# Reshaping an antibody against a bacterial carbohydrate-binding protein

The antibody covers a patch of strands and loops on a bacterial carbohydrate-binding protein. Its heavy chain faces acidic side chains and exposed backbone, while its light chain lies over a more aromatic stretch.

Target sequence: MKETTPDTGGGQDVGGIDSQDWIAFGNVQIPRTGTYLVEYRVATPNNNGKISLDINSGATVLGEIDVPNTGSFASYRTVSHVVQITAGTYQFGLYAVTGGFDLNWWKITQLY

Starting antibody Fv: VH: EVQLQQSGPELVKPGASVKMSCKASGYTFTDYSMHWVKQKPGQGLEWIGYIRPADGLTKYNEKFKGKATLTSDKSSSTAYMELSSLTSEDSAVYYCARRRSMNYWGQGTLVTVSA VL: DIVMTQSPATLSVTPGDRVSLSCRASQSIYSNLHWYRQKSHESPRLLIKYATRLESGIPSRFSGSGSGSDFTLSINSVEPEDVGVYYCQNTGEYPWTFGSGTKLEIK

Predicted starting complex, target first:
């Protein structure tokens, strides 16, 4: 698998995510049209977190994923979903449909 | 319907401490982070930090580490900020605000540090 | 720390004018930029979130544009109630930082 920017796991914790937060990650180049694995490192005692991944400021929603209860805000787990992305350069957005979780990092890896 | 009600003005002497409150209503207190912002008279805004009421997690602007202490009480839906070792540079209005894109603000607490 | 530079410092206008307020970040913050208006003796009020998204309850004469490091708040027909100081806020990198403000006045 091949990692695609942004790789938020390499530097800084994204932090606590509230409902209806939207966090922009800009100008990520997707070199080939194909199937991508998107991973999120999360922690929460809540049962209802949900992330919507978008491009171009929400113009295209690539997919949604539930954020599971991980036991506590100190217990991190990686969750993932698969999305289709056309080659191009995009501003990615992480929208918290329902928040109440901590996000350490996220990343995109090409699968084919 | 969402309201953030802050405690009243404080007149304090240099070297003292002050603790102010921000009582939240109209939403589930533990669902959102609470941020604190400083505004000196006639000047702009400085972000102090936030607290996450669900578990007490805090993050501070490095400039305010050692000056400000953020706490909260889930049972009363109240966030607190304590300022220590006060100087005239701490004279300001202090706001609480909900979320990073601060869509609700308290009315502010005026702190005046006077020798 | 990311420095947010707002210009002009003061803008004097006539009701009905179209105005644009500038905010520049010292490095890219993508679209993690918010705009507030603070009227005299009041708390700031969120107008635009994430550079372009109008907050619920804010009049449609307000709009935001830009991404990366250069951002603009536009008012397409200024009304007397728009008097106040406008601040932009960085939430792309900690610590969150605000610009120094643009004071909007009516002639």
């Amino acid at each position: 698998m091949k990692e695609t920017t942004p790789d938020t796991g390499g530097g800084q914790d994204v932090g606590g995510i509230d409902s209806q937060d939207w966090i922009a990650f800009g100008n990520v180049q997707i070199p080939r049209t194909g199937t991508y694995l998107v991973e999120y490192r999360v922690a929460t005692p809540n049962n209802n977190g949900k992330i919507s991944l978008d491009i171009n400021s929400g113009a295209t929603v690539l997919g949604e994923i539930d954020v599971p209860n991980t036991g506590s805000f100190a217990s991190y787990r990686t969750v993932s979903h698969v999305v289709q992305i056309t080659a191009g350069t995009y501003q990615f957005g992480l929208y918290a449909v329902t928040g109440g979780f901590d996000l350490n990092w996220w990343k995109i890896t090409q699968l084919y | 319907e969402v309201q953030l009600q802050q405690s009243g003005p404080e007149l304090v002497k240099p070297g003292a401490s002050v603790k102010m409150s921000c009582k939240a209503s109209g939403y589930t207190f533990t669902d959102y982070s609470m941020h604190w912002v400083k505004q000196k008279p006639g000047q702009g805004l400085e972000w102090i930090g936030y607290i996450r009421p669900a578990d007490g997690l805090t993050k501070y602007n490095e400039k305010f580490k050692g000056k400000a202490t953020l706490t909260s009480d889930k049972s009363s839906s109240t966030a607190y900020m304590e300022l220590s070792s006060l100087t005239s540079e701490d004279s300001a209005v202090y706001y609480c605000a909900r979320r990073r894109s601060m869509n609700y603000w308290g009315q502010g607490t005026l702190v005046t540090v006077s020798a | 720390d990311i420095v947010m530079t707002q210009s002009p410092a003061t803008l004097s206008v006539t009701p009905g004018d179209r105005v644009s307020l500038s905010c520049r970040a010292s490095q890219s913050i993508y679209s993690n930029l918010h705009w507030y208006r603070q009227k005299s003796h009041e708390s700031p009020r969120l107008l635009i979130k994430y550079a372009t998204r109008l907050e619920s309850g804010i009049p449609s004469r307000f709009s935001g544009s830009g991404s990366g490091s250069d951002f603009t708040l536009s008012i397409n027909s200024v009304e007397p109630e728009d008097v106040g100081v406008y601040y932009c806020q960085n939430t792309g990198e900690y610590p969150w930082t605000f610009g120094s403000g643009t004071k909007l006045e009516i002639k």

Residues are numbered sequentially along each chain. Every structure here, and every verdict on whether binding strengthens, weakens or holds, comes from computation rather than measurement. Each design is built on and compared with the working design, the best so far, which changes only where stated.

## Heavy-chain Arg99 to Pro; light-chain Ser31 to Asn and Arg53 to Leu

Together these mutations are computed to be unfavorable. Heavy-chain Arg99, in CDR-H3, forms a salt bridge with target Asp21 and hydrogen-bonds to nearby backbone, which proline cannot do. Light-chain Ser31 and Arg53 both lie against target Trp22. No reliable pose emerges, so the cause is uncertain.

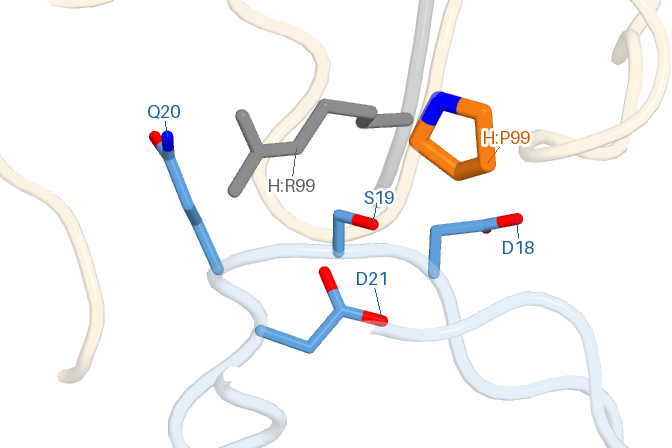
Heavy-chain Arg99 to Pro near target Asp18 and Asp21, with the old side chain gray, the new one orange and target residues blue. Dashes in these pictures mark polar contacts in a single prediction; a bond that most other predictions lack is treated as absent in the text.

## Heavy-chain Tyr32 to Asn and Arg100 to Lys

This pair is computed to be unfavorable, and its placement is uncertain. Tyr32, in CDR-H1, rests against target Asp18 and Ser19, and asparagine offers less surface. Arg100 binds target Asp21 and the Gly16 backbone; lysine keeps the charge but has a different hydrogen-bonding geometry.

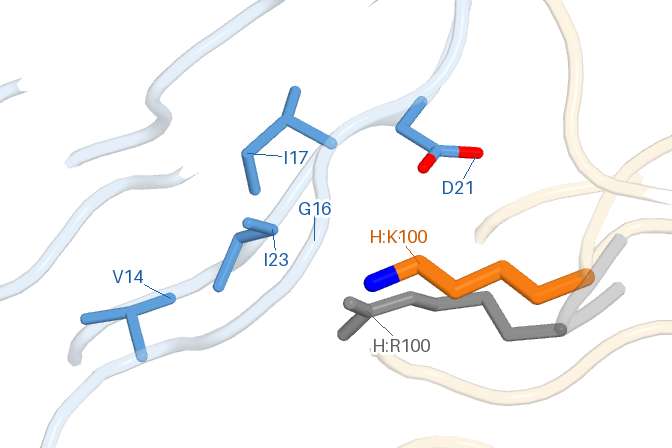
Heavy-chain Arg100 to Lys beside target Gly16 and Asp21.

## Heavy-chain Tyr32 to Phe; light-chain Asn32 to Val

The computed effect is unfavorable. Phenylalanine keeps the heavy-chain ring, but valine lacks the amide with which light-chain Asn32 hydrogen-bonds to the backbone of target Ala24. That loss may matter, though there is no dependable model to confirm it.

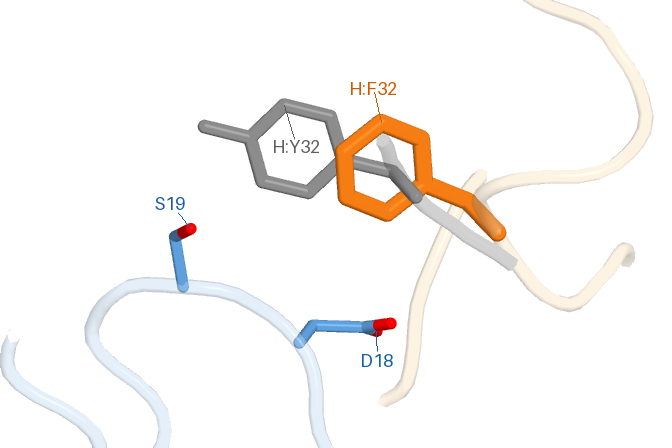
Heavy-chain Tyr32 to Phe beside target Asp18 and Ser19.

## Heavy-chain Ser33 to Lys and Arg100 to Tyr; light-chain Tyr30 to Phe

This combination is computed to be unfavorable. It replaces heavy-chain Ser33, a compact hydrogen-bonding partner for target Asp18, removes the heavy-chain Arg100 charge, and trims the light-chain ring covering target Ala24 to Gly26. With the pose unresolved, the effects cannot be separated.

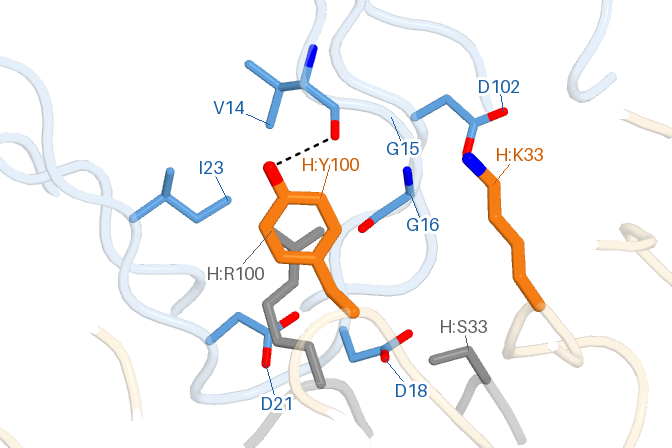
Heavy-chain Arg100 to Tyr and Ser33 to Lys around target Asp18, Asp21 and Asp102.

## Heavy-chain Asp31 to Leu and Arg100 to Lys; light-chain Ser31 to Pro

These mutations are computed to be unfavorable and yield no trustworthy pose. Heavy-chain Asp31 only grazes target Asp18. Besides altering heavy-chain Arg100, the design removes the light-chain Ser31 hydrogen bond to target Gln91, and proline may distort CDR-L1.

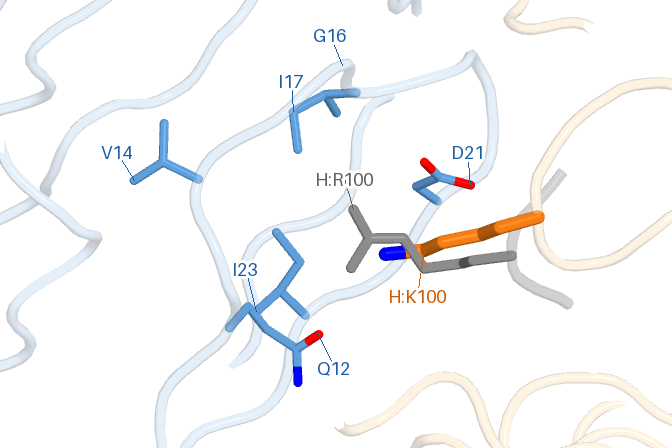
Heavy-chain Arg100 to Lys near target Val14, Gly16 and Asp21.

## Heavy-chain Ser33 to Thr and Leu57 to Glu

The pair is computed to be strongly favorable and becomes the working design. Threonine keeps serine's hydrogen bonds to target Asp18 and adds close contact with Gly16 and Asp18, plausibly through its extra methyl group. In CDR-H2, Leu57 only brushed target Asp102, and Glu57 now puts a like charge beside it. The contacts do not fully explain so large a gain, and neither mutation is tested alone.

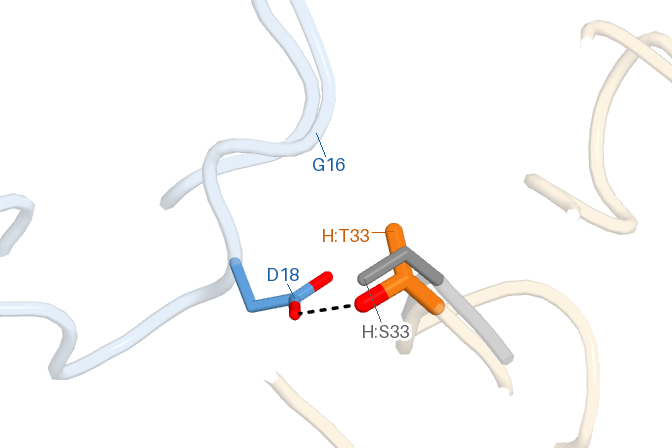
Heavy-chain Ser33 to Thr beside target Gly16 and Asp18.

## Heavy-chain Tyr32 to Asp and Arg99 to His; light-chain Glu93 to Asp

The outcome is computed to be strongly unfavorable. No firm pose is found, but charge offers a possible reason: heavy-chain Asp32 brings an acid toward target Asp18, while the shorter, mostly neutral His99 is a poor partner for target Asp21. Light-chain Glu93 had no stable contact to lose.

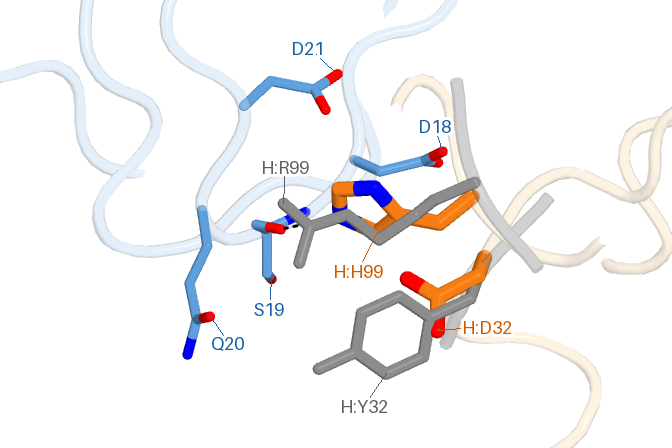
Heavy-chain Arg99 to His and Tyr32 to Asp near target Asp18 and Asp21.

## Heavy-chain Tyr50 to Gln and Arg100 to Gln

These glutamines are computed to be highly unfavorable. Both original residues hydrogen-bond to the backbone of target Gly16. In a shifted pose, Gln50 instead meets target Gln20, and Gln100 meets Asp18 and forms no salt bridge. Light-chain contacts with target Trp22 and Gln91 are also lost, suggesting that the disturbance spreads across the interface.

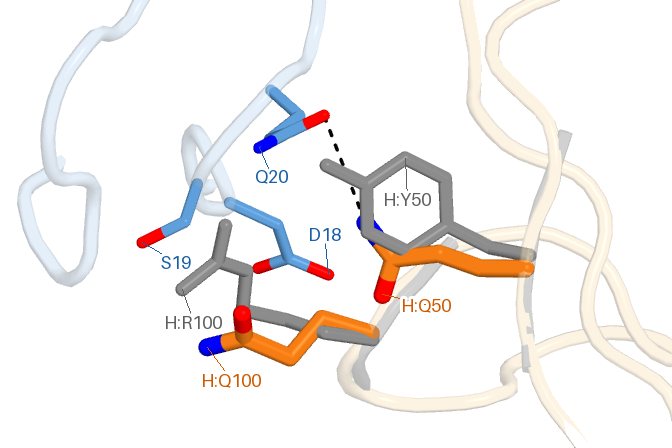
Heavy-chain Arg100 to Gln and Tyr50 to Gln near target Asp18, Ser19 and Gln20, with the old binder laid onto the new pose.

## Heavy-chain Asp31 to Tyr and Tyr32 to Phe; light-chain Gly92 to Asn

This design is computed to be markedly unfavorable, with no secure placement. The heavy-chain mutations put adjacent rings near target Asp18, while light-chain Gly92, in CDR-L3, made no lasting contact. The known contacts do not explain the drop.

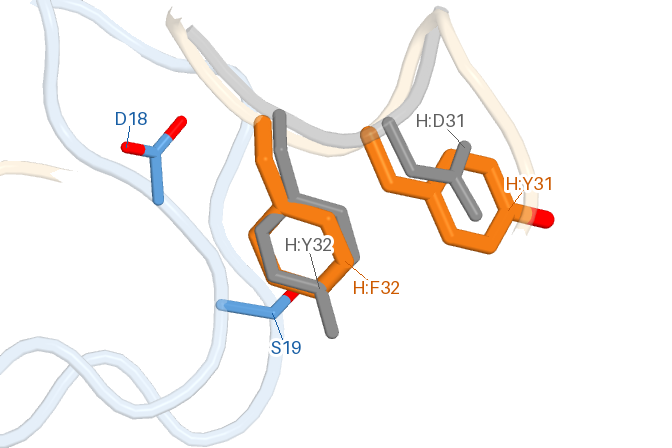
Heavy-chain Asp31 to Tyr and Tyr32 to Phe near target Asp18 and Ser19, with the variant laid onto the earlier pose.

## Heavy-chain Asp55 to Ser and Arg100 to Tyr; light-chain Gly92 to Tyr

The set is computed to be unfavorable. The antibody binds in a different pose: heavy-chain position 55 leaves target Phe73, heavy-chain Tyr100 lies against Ser19 rather than Asp21, and light-chain Tyr92 reaches Asn48. These new contacts apparently fail to replace the old ones.

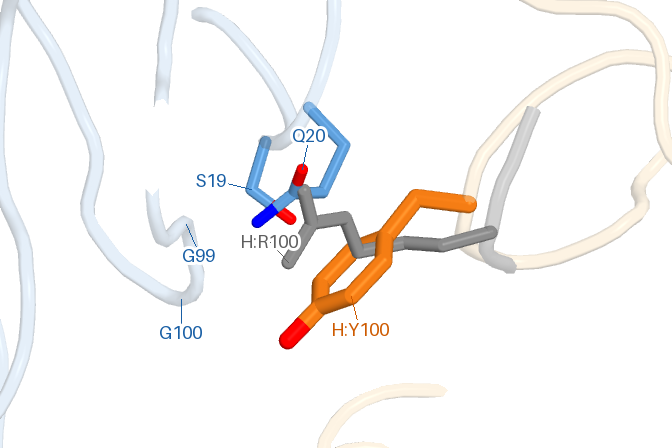
Heavy-chain Arg100 to Tyr near target Ser19 and Gln20, with the old binder laid onto the new pose.

## Light-chain Thr91 to Tyr and Glu93 to His

These CDR-L3 mutations are computed to be favorable and join the working design. Neither original residue steadily touched the target. Tyr91 reaches the backbone of target Trp22 with a hydrogen bond and leans on Ile23, while His93 hydrogen-bonds to target Gln12. Light-chain Tyr50 moves its backbone hydrogen bond from target Trp22 to Gln20. Engaging an underused loop probably explains the gain.

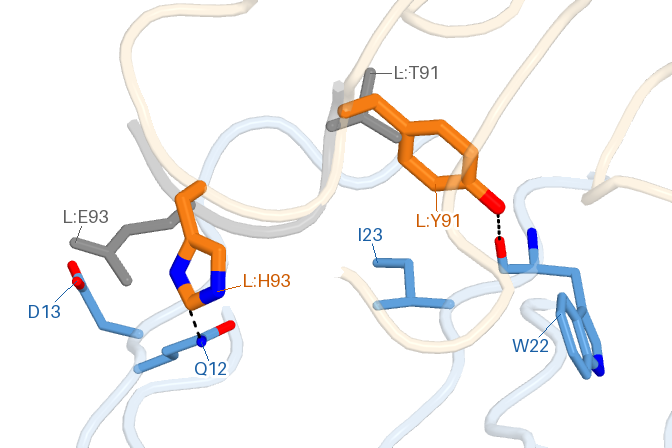
Light-chain Thr91 to Tyr and Glu93 to His near target Gln12, Trp22 and Ile23.

## Heavy-chain Arg100 to Ile; light-chain Tyr30 to Phe

The pair is computed to be about neutral and is not kept. Heavy-chain Ile100 gives up the salt bridge to target Asp21 and hydrogen bonds to the Gly15 and Gly16 backbone. Light-chain Phe30 stays on target Gly26 but trades Ala24 and Phe25 for Gln91. The contacts do not explain this tolerance, but Arg100 appears dispensable here, so earlier losses cannot simply be blamed on replacing it.

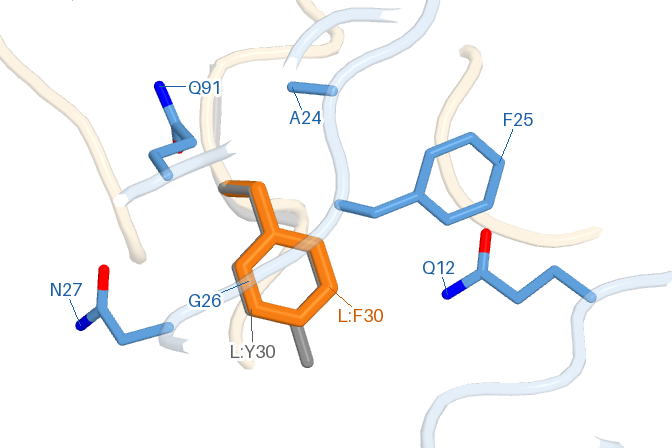
Light-chain Tyr30 to Phe near target Ala24, Phe25, Gly26 and Gln91.

## Heavy-chain Arg99 to Lys; light-chain Asn32 to Ser

Both mutations are chemically conservative, yet together they are computed to be strongly unfavorable. The pose is unresolved. Heavy-chain Lys99 may not span target Asp21 and the Gln20 backbone as arginine does, and light-chain Ser32 may fall short of target Ala24.

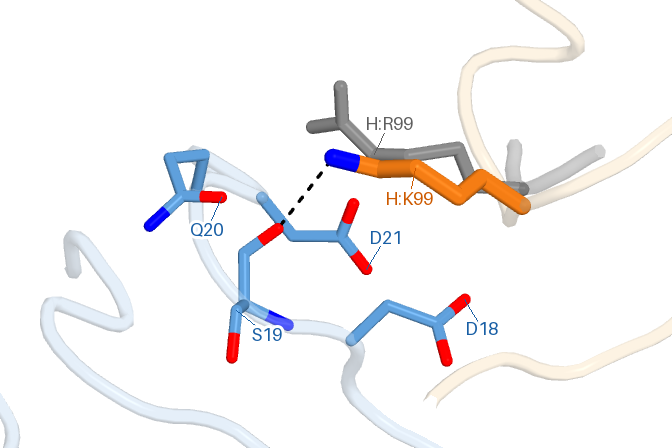
Heavy-chain Arg99 to Lys beside target Gln20 and Asp21.

## Heavy-chain Thr33 to Arg; light-chain Tyr91 to Thr

The net effect is computed to be unfavorable. Heavy-chain Arg33 gains salt bridges with target Asp18 and Asp102, though heavy-chain Tyr50 loses its packing against Gly16. Light-chain Thr91 gives up tyrosine's contacts with target Trp22 and Ile23. The added charge pairing apparently cannot cover these losses.

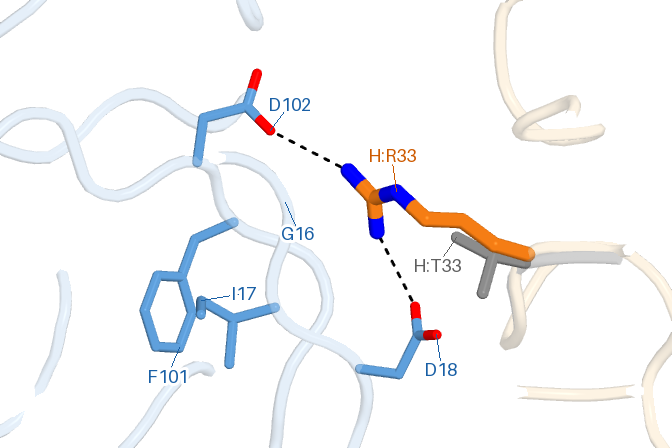
Heavy-chain Thr33 to Arg among target Gly16, Asp18 and Asp102.

## Heavy-chain Thr33 to Arg; light-chain Arg53 to Lys

Computed to be roughly neutral, this pair is not carried forward. Heavy-chain Arg33 again bridges target Asp18 and Asp102, while light-chain Lys53 loses the hydrogen bond to the target Ser57 backbone. Since both designs share Arg33, the comparison suggests that losing light-chain Tyr91 caused the previous decline.

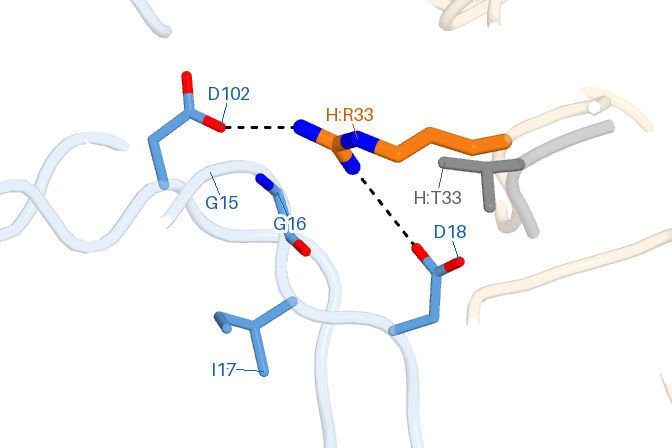
Heavy-chain Thr33 to Arg near target Gly16, Asp18 and Asp102.

## Heavy-chain Arg52 to Trp and Asn103 to Asp; light-chain Trp96 to Phe

These mutations are computed to be favorable and enter the working design. Heavy-chain Arg52 touched target Phe73 and formed a salt bridge with Asp102. Tryptophan keeps a hydrogen bond to Asp102 and spreads its broad ring over target Gly16, Ile17, Phe73, Gly100 and Phe101. This burial is the likeliest source of the gain, although the other mutations, which make no stable target contact, could act indirectly.

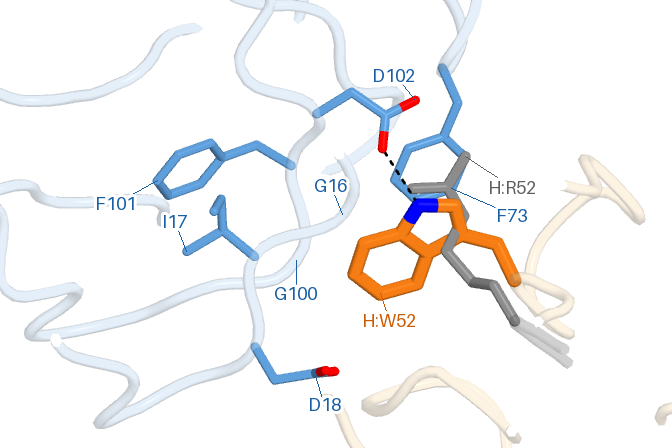
Heavy-chain Arg52 to Trp among target Gly16, Ile17, Phe73, Phe101 and Asp102.

## The resulting antibody

The best design carries heavy-chain Thr33, Trp52, Glu57 and Asp103 with light-chain Tyr91, His93 and Phe96. It has a confidently modelled interface and is computed to be far more favorable than the start.

Final sequence: VH: EVQLQQSGPELVKPGASVKMSCKASGYTFTDYTMHWVKQKPGQGLEWIGYIWPADGETKYNEKFKGKATLTSDKSSSTAYMELSSLTSEDSAVYYCARRRSMDYWGQGTLVTVSA VL: DIVMTQSPATLSVTPGDRVSLSCRASQSIYSNLHWYRQKSHESPRLLIKYATRLESGIPSRFSGSGSGSDFTLSINSVEPEDVGVYYCQNYGHYPFTFGSGTKLEIK

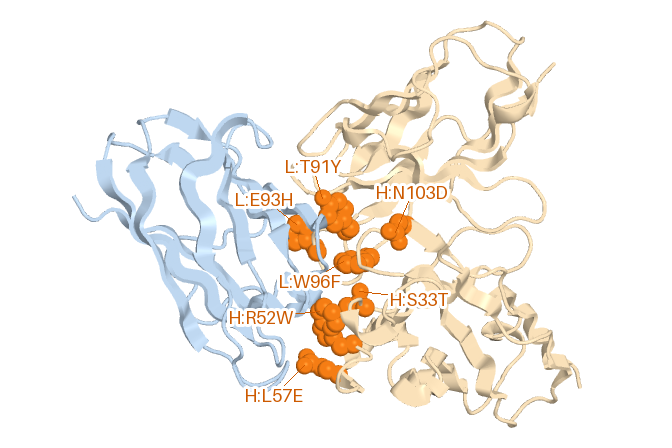
The final complex, with the target pale blue, the binder pale orange and mutated side chains as orange spheres.

## What this target wants

The predictions favor side chains that combine close packing with a hydrogen bond: heavy-chain Thr33 at target Asp18, heavy-chain Trp52 between target Phe73 and Asp102, and light-chain Tyr91 reaching the target Trp22 backbone. Aromatic cover from light-chain positions 30 and 50 completes the contact with target Trp22 to Gly26.

They also favor keeping heavy-chain Arg99 against target Asp21, heavy-chain Tyr32 and Tyr50 at Asp18 and Gly16, and light-chain Ser31 and Asn32 at Gln91 and Ala24. Every design replacing one of these is computed to be unfavorable, although always alongside other mutations.

Avoid designing by charge alone. Extra salt bridges from heavy-chain Arg33 bring no predicted net gain, and heavy-chain Arg100 is replaceable in at least one setting. On this acidic surface, the models favor a snug fit and hydrogen bonds to exposed backbone.